The target was a Myb-like domain-containing protein from Zostera marina.

Target sequence: MSRFTRSRIIPDWSLHEMLTLILEIDAVYDEHGSNTISSHQKWNIIADHLIALNICRNSFQCRGKWDSLLFEYRVIKDWESRSRYQTASTSRSNGDDSYWCLKADKRKDLKLPIEFNRELFGLIEGFVIKRSSKPKIT

Starting minibinder: DELLEMLIEIIRKYIALVNVDAMIFAHKIIRAMRKNAGGSNEEEIRKLIKKLRERMEEEEKKASQ

The two are predicted to dock like this:
Amino acid sequence: MSRFTRSRIIPDWSLHEMLTLILEIDAVYDEHGSNTISSHQKWNIIADHLIALNICRNSFQCRGKWDSLLFEYRVIKDWESRSRYQTASTSRSNGDDSYWCLKADKRKDLKLPIEFNRELFGLIEGFVIKRSSKPKIT
Amino acid sequence: DELLEMLIEIIRKYIALVNVDAMIFAHKIIRAMRKNAGGSNEEEIRKLIKKLRERMEEEEKKASQ
């Protein structure tokens, strides 16, 4: 039995690879967001673009990683929204509850992602905001 | 055409720098090249290369201090 149990199918993505993935997703969605091509075709283009940049990840790996990143992004985003509301509504005013100020032990206790790069979060947030055609619930 | 190849080579060499602003900037250049296959925006591309080089020099200076 080989010793690949921790990285069985998908090697861990480096920060550089993840940032590049987000940038390529954004580019392809800008150029093909009018449903001119299928979702499958979009992910093949994204993977081809990454390969051209020396990031050897196939379309399934790219889509799987994006789904994982977006999930963690939304968990953090929801936490930030609750913390901001809580701070505005109570006497707690110094912002100590921000995800970015929490230590890893506290993040684990709160069931938040233990590690998440702030610049990566910003790129994902920019993508999400650009593609939100409506304001918050009316 | 040769300018476009130079730009691609420079971007590939410097994309590995762990600097998000430089990565975003380099990626904008790559997007511009994909849209303008034909080199019609040579002046704009030269400006972007200069800005990329300047930013990478700034980041290298910070890293060495």

All structures and effects on binding described here were computed predictions, and none was measured.

The first mutant carried I30V and R31H in the binder's second helix. Ile30 had grazed target Leu53, while Arg31 had formed salt bridges with target Asp26 and Asp30 and rested on Ala27, near the like-charged Lys130. The pair was flagged as probably looser than its parent, the starting design, and dropped. The model could not place it reliably. Histidine, shorter than arginine and mostly neutral, likely could not keep those bridges.

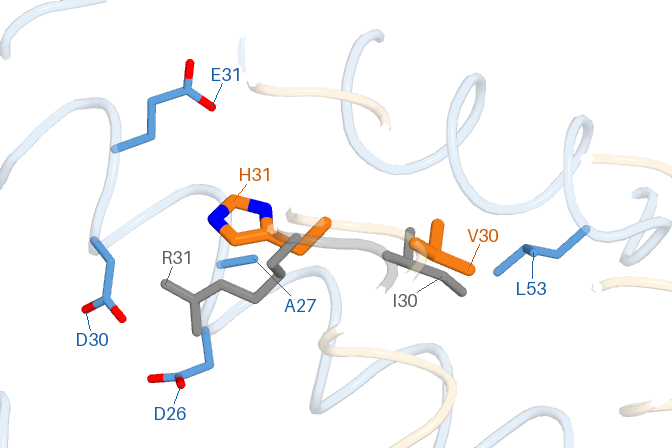
R31H and I30V near target Asp26, Asp30 and Leu53, with old side chains gray, new ones orange and target residues blue. Each close-up shows one of several predicted models, with close polar atoms joined by dashes; the discussion ignores those that don't recur across predictions.

Next came I15V, R34E and K35T. Ile15 had leaned on target His16, Arg34 had a salt bridge to target Glu24 and a hydrogen bond to His49, and Lys35 had brushed target Glu31. The predicted effect on binding was a large reduction, so the parent stayed. No dependable complex emerged. Glu34 would put a negative charge beside target Glu24, plausibly turning attraction into repulsion.

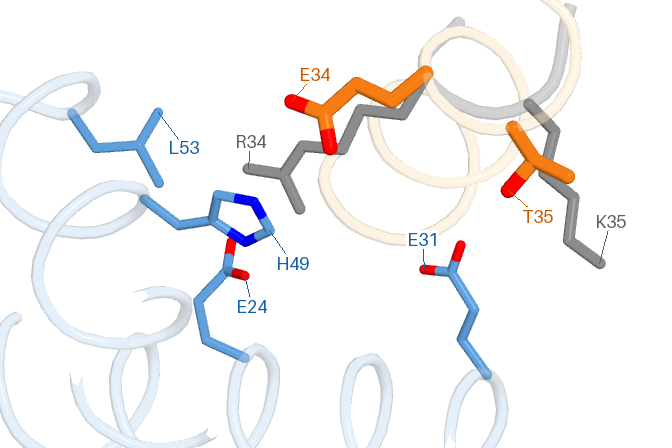
R34E and K35T beside target Glu24, Glu31 and His49.

V20T, D21E and S64A were tried together. Only Val20 had held steady contacts, against target Leu19 and Glu119. Per the model, these edits probably did not alter affinity, and they were not kept. Thr20 still lay against Glu119 but no longer against Leu19. Threonine has nearly the shape of valine, which may be why it was tolerated.

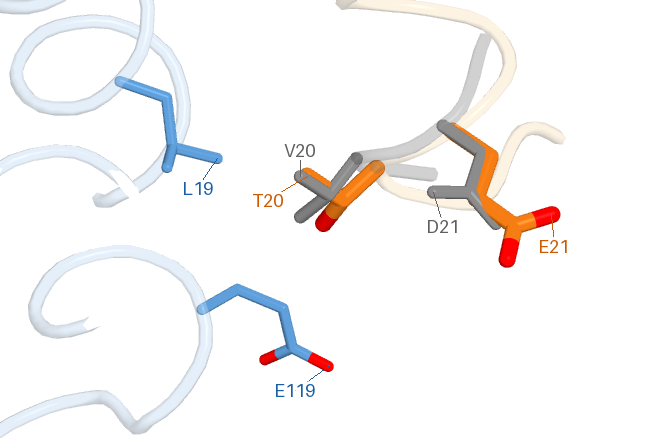
V20T and D21E with target Leu19 and Glu119.

The next mutant combined A16V, M23N and R34I. Ala16 had no lasting contact, Met23 had covered target His16 and Leu19, and Arg34 had engaged target Glu24 and His49. The mutant was expected to bind far less tightly than the parent and was discarded. Its placement was uncertain. Isoleucine cannot form a salt bridge, and a short, polar asparagine probably replaced methionine's packing poorly.

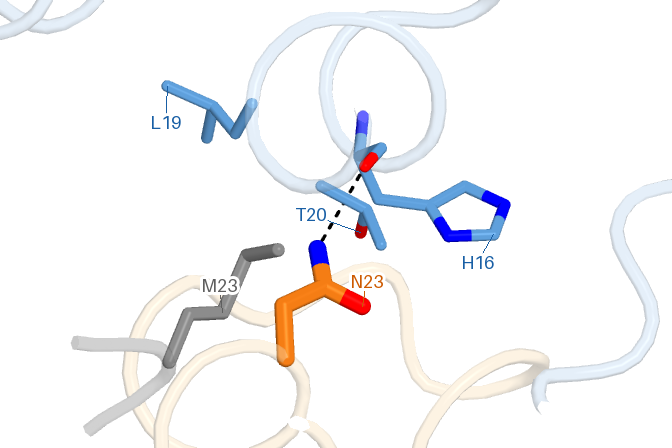
M23N facing target His16, Leu19 and Thr20.

I15M, A16E and R34K followed, changing the isoleucine on target His16, its noncontacting neighbor, and the arginine at target Glu24 and His49. The model flagged the set as probably much looser than the parent, which stayed, and found no convincing bound arrangement. Lysine preserved the charge, so arginine's reach and flat, hydrogen-bonding tip may have mattered, although the other edits could also have been responsible.

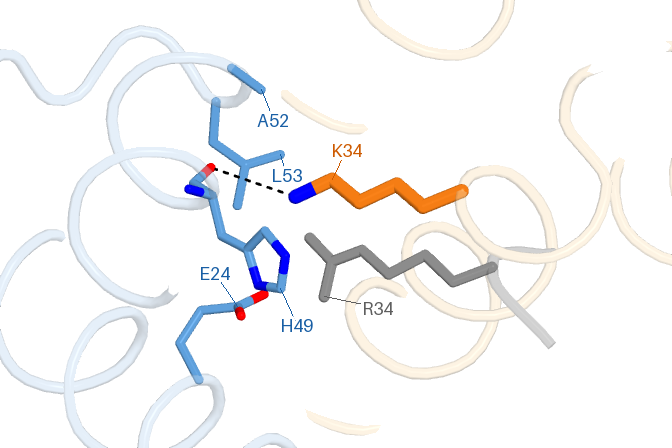
R34K near target Glu24, His49 and Ala52.

I24T, I30E and R34E all fell in the second helix. Ile24 had sat against target Leu123, Ile30 at the edge of target Leu53, and Arg34 against target Glu24 and His49. What this mutant did to modelled binding was cut it sharply, and it was set aside. No trustworthy structure resulted. Placing glutamates near target Glu24 while shrinking a hydrophobic side chain probably cost both charge pairing and packing.

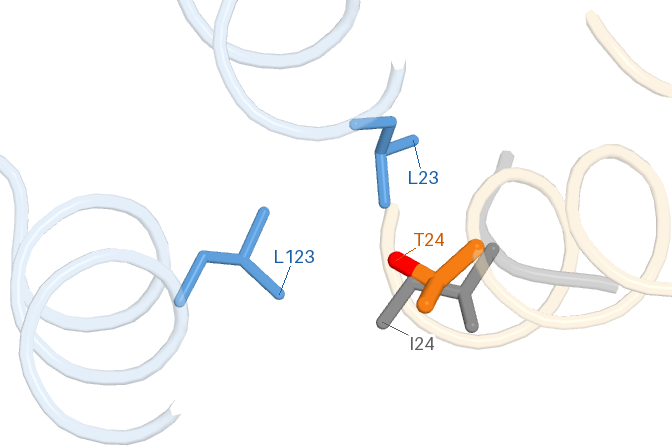
I24T with target Leu23 and Leu123.

Another mutant carried V20L, H27Y and R31G. Val20 had touched target Leu19 and Glu119, His27 had lain across target Leu23 and Glu24 with a hydrogen bond to the latter, and Arg31 had bridged target Asp26 and Asp30. Per the model, the edits probably lowered affinity, and the parent stood. The binding mode was unresolved. Glycine removes the salt bridges and tends to destabilize helices, though the bulkier Leu20 and Tyr27 may have contributed.

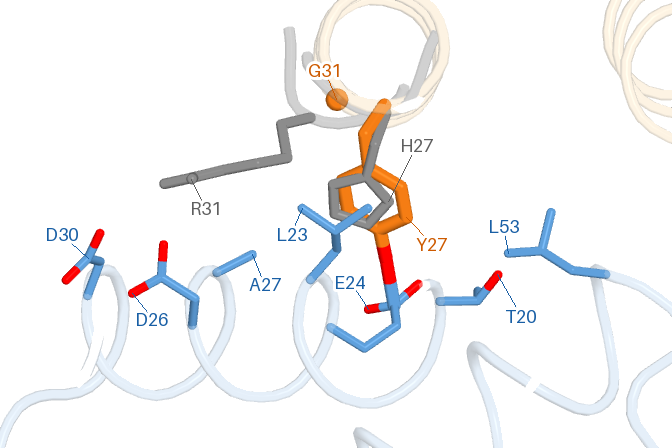
H27Y and R31G opposite target Leu23, Glu24, Asp26 and Asp30.

M23L came with A37P and E57R. Met23 had contacted target His16 and Leu19, whereas Ala37 in a loop and Glu57 in the third helix had no steady partners. This mutant was expected to bind more tightly and became the parent. Binder Leu23 now nestled against target Leu19 and Leu23, and Pro37 and Arg57 stayed off the interface. A branched hydrophobic side chain plausibly suited that leucine patch, but its effect was not isolated.

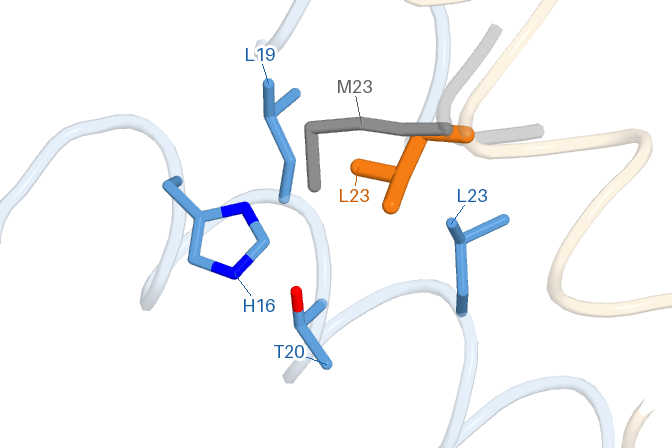
M23L among target His16, Leu19 and Leu23.

On this parent, I10L, V18E and V20S were tested. Ile10 had no regular contact, Val18 in the first loop had skimmed target Leu15 and Leu19, and Val20 had rested on target Glu119. The prediction flagged the mutant as probably looser, and it was dropped. The binder shifted: Glu18 and Ser20 made backbone hydrogen bonds with target His16, Ser20 also bonded to His16 and Glu119, and binder Ile11 and Arg12 reached target Leu53. Binder Leu23 and Ile30 lost their packing on target Leu23 and Leu53, respectively, which may have outweighed the gains.

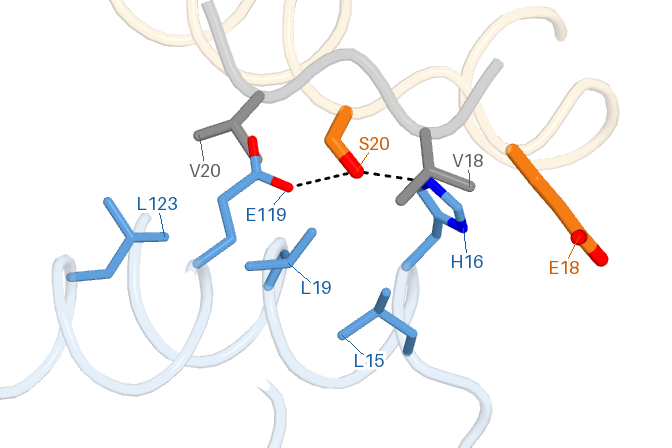
V20S and V18E around target His16, Leu19 and Glu119.

V18E and V20S were then made without I10L, replacing the same valines near target Leu15, Leu19 and Glu119. Their computed effect was to reduce binding, leaving the parent in place. Glu18 found no stable partner, Ser20 only brushed Leu19 and Glu119, and binder Leu23 came away from target Leu23. Hydrophobic contact seemed to have been given up with little in return.

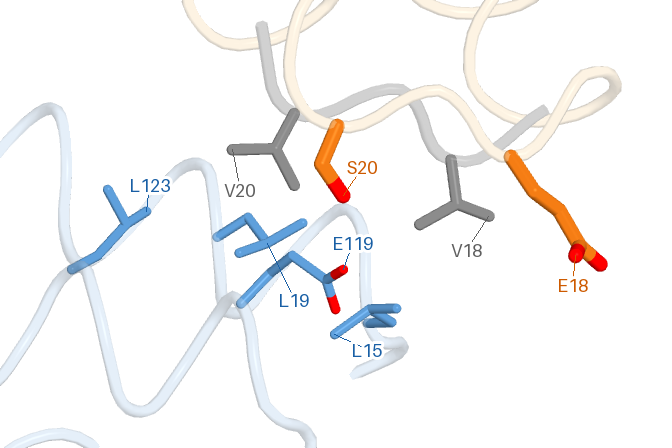
V20S and V18E with target Leu15, Leu19 and Glu119.

V18E was next joined by I30L and G38N. Val18 had lightly touched target Leu15 and Leu19, Ile30 had packed against target Leu53, and Gly38 had no steady contact. Per the model, affinity probably fell, and the edits were not kept. Glu18 lay against target His16 with a backbone hydrogen bond, but Leu30 left Leu53 and merely grazed target Glu24. Leucine's different branching may have fitted that spot less well.

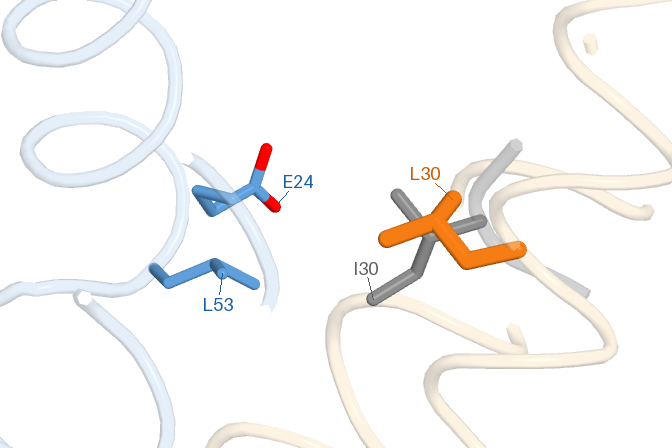
I30L near target Glu24 and Leu53.

Pairing V20S with I30L changed the residues resting on target Glu119 and Leu53. The mutant was expected to bind less tightly than the parent and was rejected. Ser20 hydrogen-bonded to Glu119 and binder Arg12 met target Asn54, but Leu30 made only glancing contacts and binder His27 lost its bond to target Glu24. The new contacts apparently did not repay a poorer fit along the second helix.

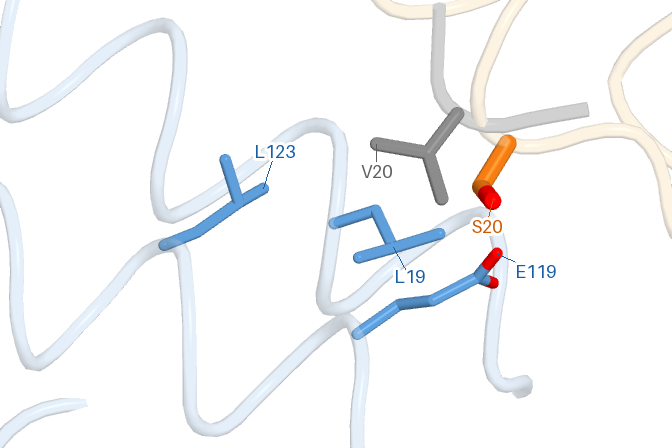
V20S beside target Leu19, Glu119 and Leu123.

V18E was then combined with M56A. Val18 had bordered target Leu15 and Leu19, and Met56 in the third helix had no lasting target contact. The model flagged the pair as probably tighter, making this the new parent. Neither new residue held a steady contact. Elsewhere, Val20 regained target Leu19, His27 moved its hydrogen bond from target Glu24 to Thr20, and binder Leu23 left the leucine patch. These contacts did not explain the gain.

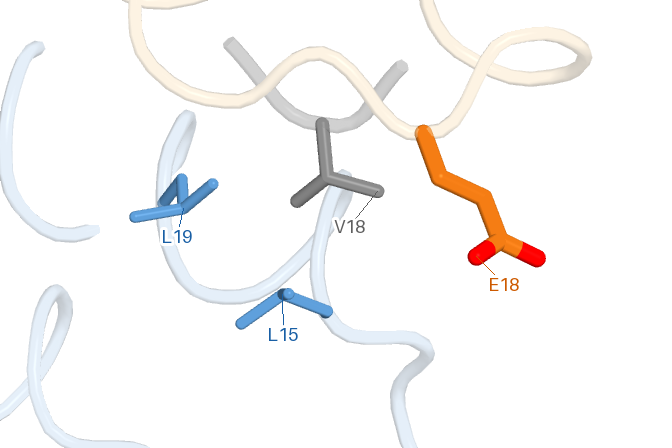
V18E next to target Leu15 and Leu19.

I30L was tried alone, replacing the isoleucine against target Leu53. What it did to predicted binding was weaken it, so Ile30 stayed. Leu30 only skimmed target Glu24, and the binder moved. Its Ile11 and Arg12 reached Leu53, while Ile15, Ile24 and His27 lost contacts with target His16, Leu123 and Thr20, respectively. As the two residues are isomers, shape likely mattered here beyond hydrophobicity.

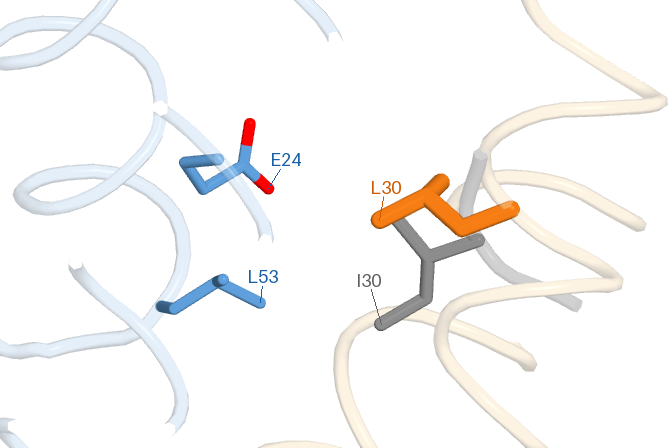
I30L shown with target Glu24 and Leu53.

The following mutant held L4P, R12W and R34E. Leu4 and Arg12 had faint contacts with target Leu53 and Asn54, respectively, and Arg34 had bridged target Glu24 while lying on His49. Per the model, the edits probably lowered affinity greatly, and they were abandoned. The mutant had no reliable position on the target. Charge reversal was again a likely cause, and proline may also have disturbed the first helix.

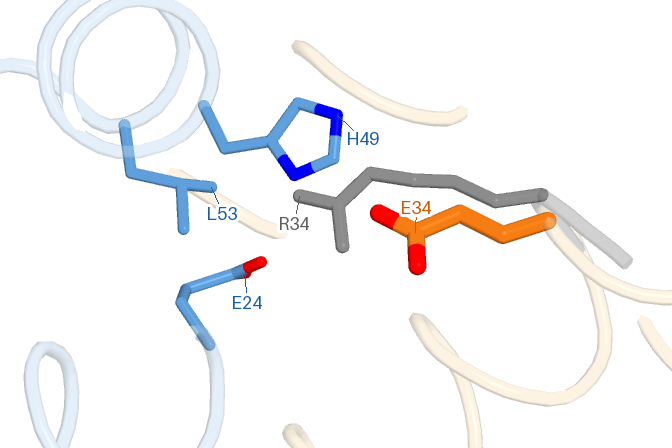
R34E, overlaid on the parent's pose, near target Glu24, His49 and Leu53.

I11V, L23Y and R34N came next. Ile11 had pressed on target His16, binder Leu23 had just reached it, and Arg34 had held target Glu24 and His49. The mutant was expected to bind much less tightly, and the parent remained. The model settled on no clear complex. Neutral, short asparagine probably could not stand in for arginine, though tyrosine's bulk may have added to the loss.

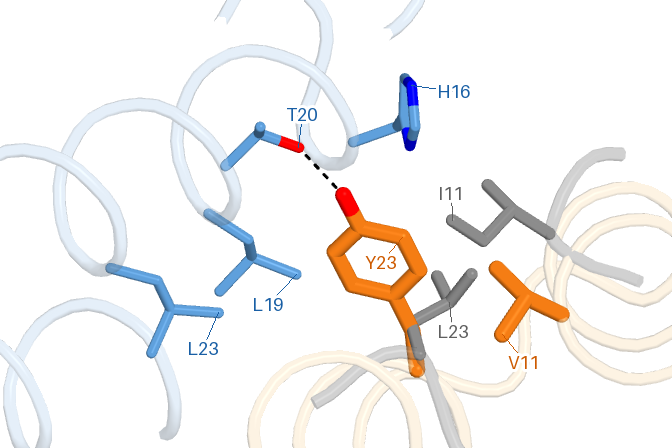
L23Y and I11V by target His16, Leu19 and Thr20.

Y14F, N19A and V20S were made together. Tyr14 and Asn19 had no steady contacts, and Val20 had sat on target Leu19 and Glu119. The set was flagged as probably tighter in the prediction and was carried forward. Phe14 and Ala19 brushed target His16, and Ser20 hydrogen-bonded to His16 and Glu119, with a backbone bond to His16 as well. The binder shifted, bringing Ile11 and Arg12 onto target Leu53 and bonding Arg12 to the backbone of target Ala52, while Ile24 left target Leu123 and His27 left target Thr20. Ser20 had made the same bonds in a mutant that fared worse, so any benefit probably depended on the surrounding sequence.

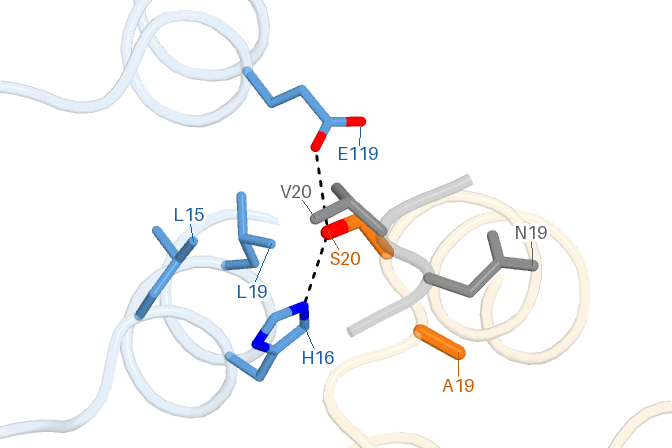
V20S and N19A near target His16, Leu19 and Glu119.

E18G was tested alone. In the current parent, Glu18 had lain against target His16 and made a backbone hydrogen bond to it. The edit's computed effect was to improve binding, and it was kept. Gly18 retained that bond without the side-chain packing, while Ser20 lost its own backbone bond to His16. No added contact explained the gain, though glycine may have eased strain in the loop or removed an unfavorable charge near an acidic surface.

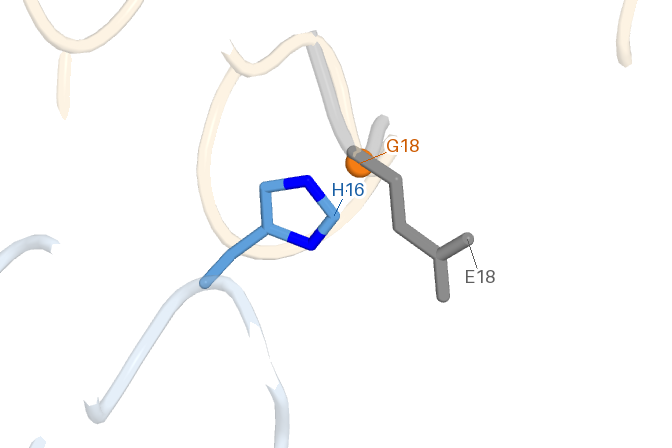
E18G beside target His16.

That mutant was the best design overall, carrying Y14F, V18G, N19A, V20S, M23L, A37P, M56A and E57R relative to the start. It was predicted to bind far better than the starting design, with a confidently modelled interface.

Final sequence: DELLEMLIEIIRKFIALGASDALIFAHKIIRAMRKNPGGSNEEEIRKLIKKLRERAREEEKKASQ

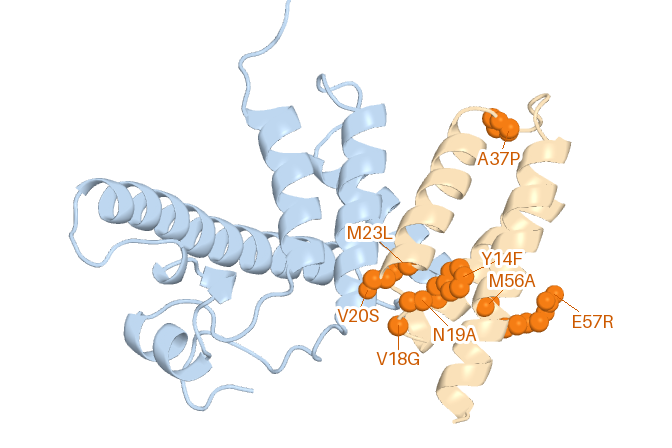
The whole final complex, with the target pale blue, the binder pale orange and side chains that differ from the start as orange spheres.

The predictions favored a binder whose second helix met the target's acidic residues with arginines: Arg31 for Asp26 and Asp30, and Arg34 for Glu24 and nearby His49. Every mutant that replaced Arg34, even with lysine, fared far worse, although each carried other edits too. On the same helix, His27 lay on target Leu23 and bonded to Glu24, binder Leu23 rested on target His16, and position 30 preferred isoleucine to leucine. The first helix supplied mostly hydrophobic packing, with Ile8, Ile11 and Arg12 on target Leu53, Arg12 also bonding to the Ala52 backbone, and Ile15 on target His16, Thr20 and Ile55.

Around target His16 and Glu119, the predictions favored small binder residues: glycine over glutamate at 18, and a hydrogen-bonding serine at 20, which was part of a gain only alongside Phe14 and Ala19. They argued against removing either Arg31 or Arg34, placing negative charge opposite target Glu24, and buying new hydrogen bonds at the cost of Ile30's fit.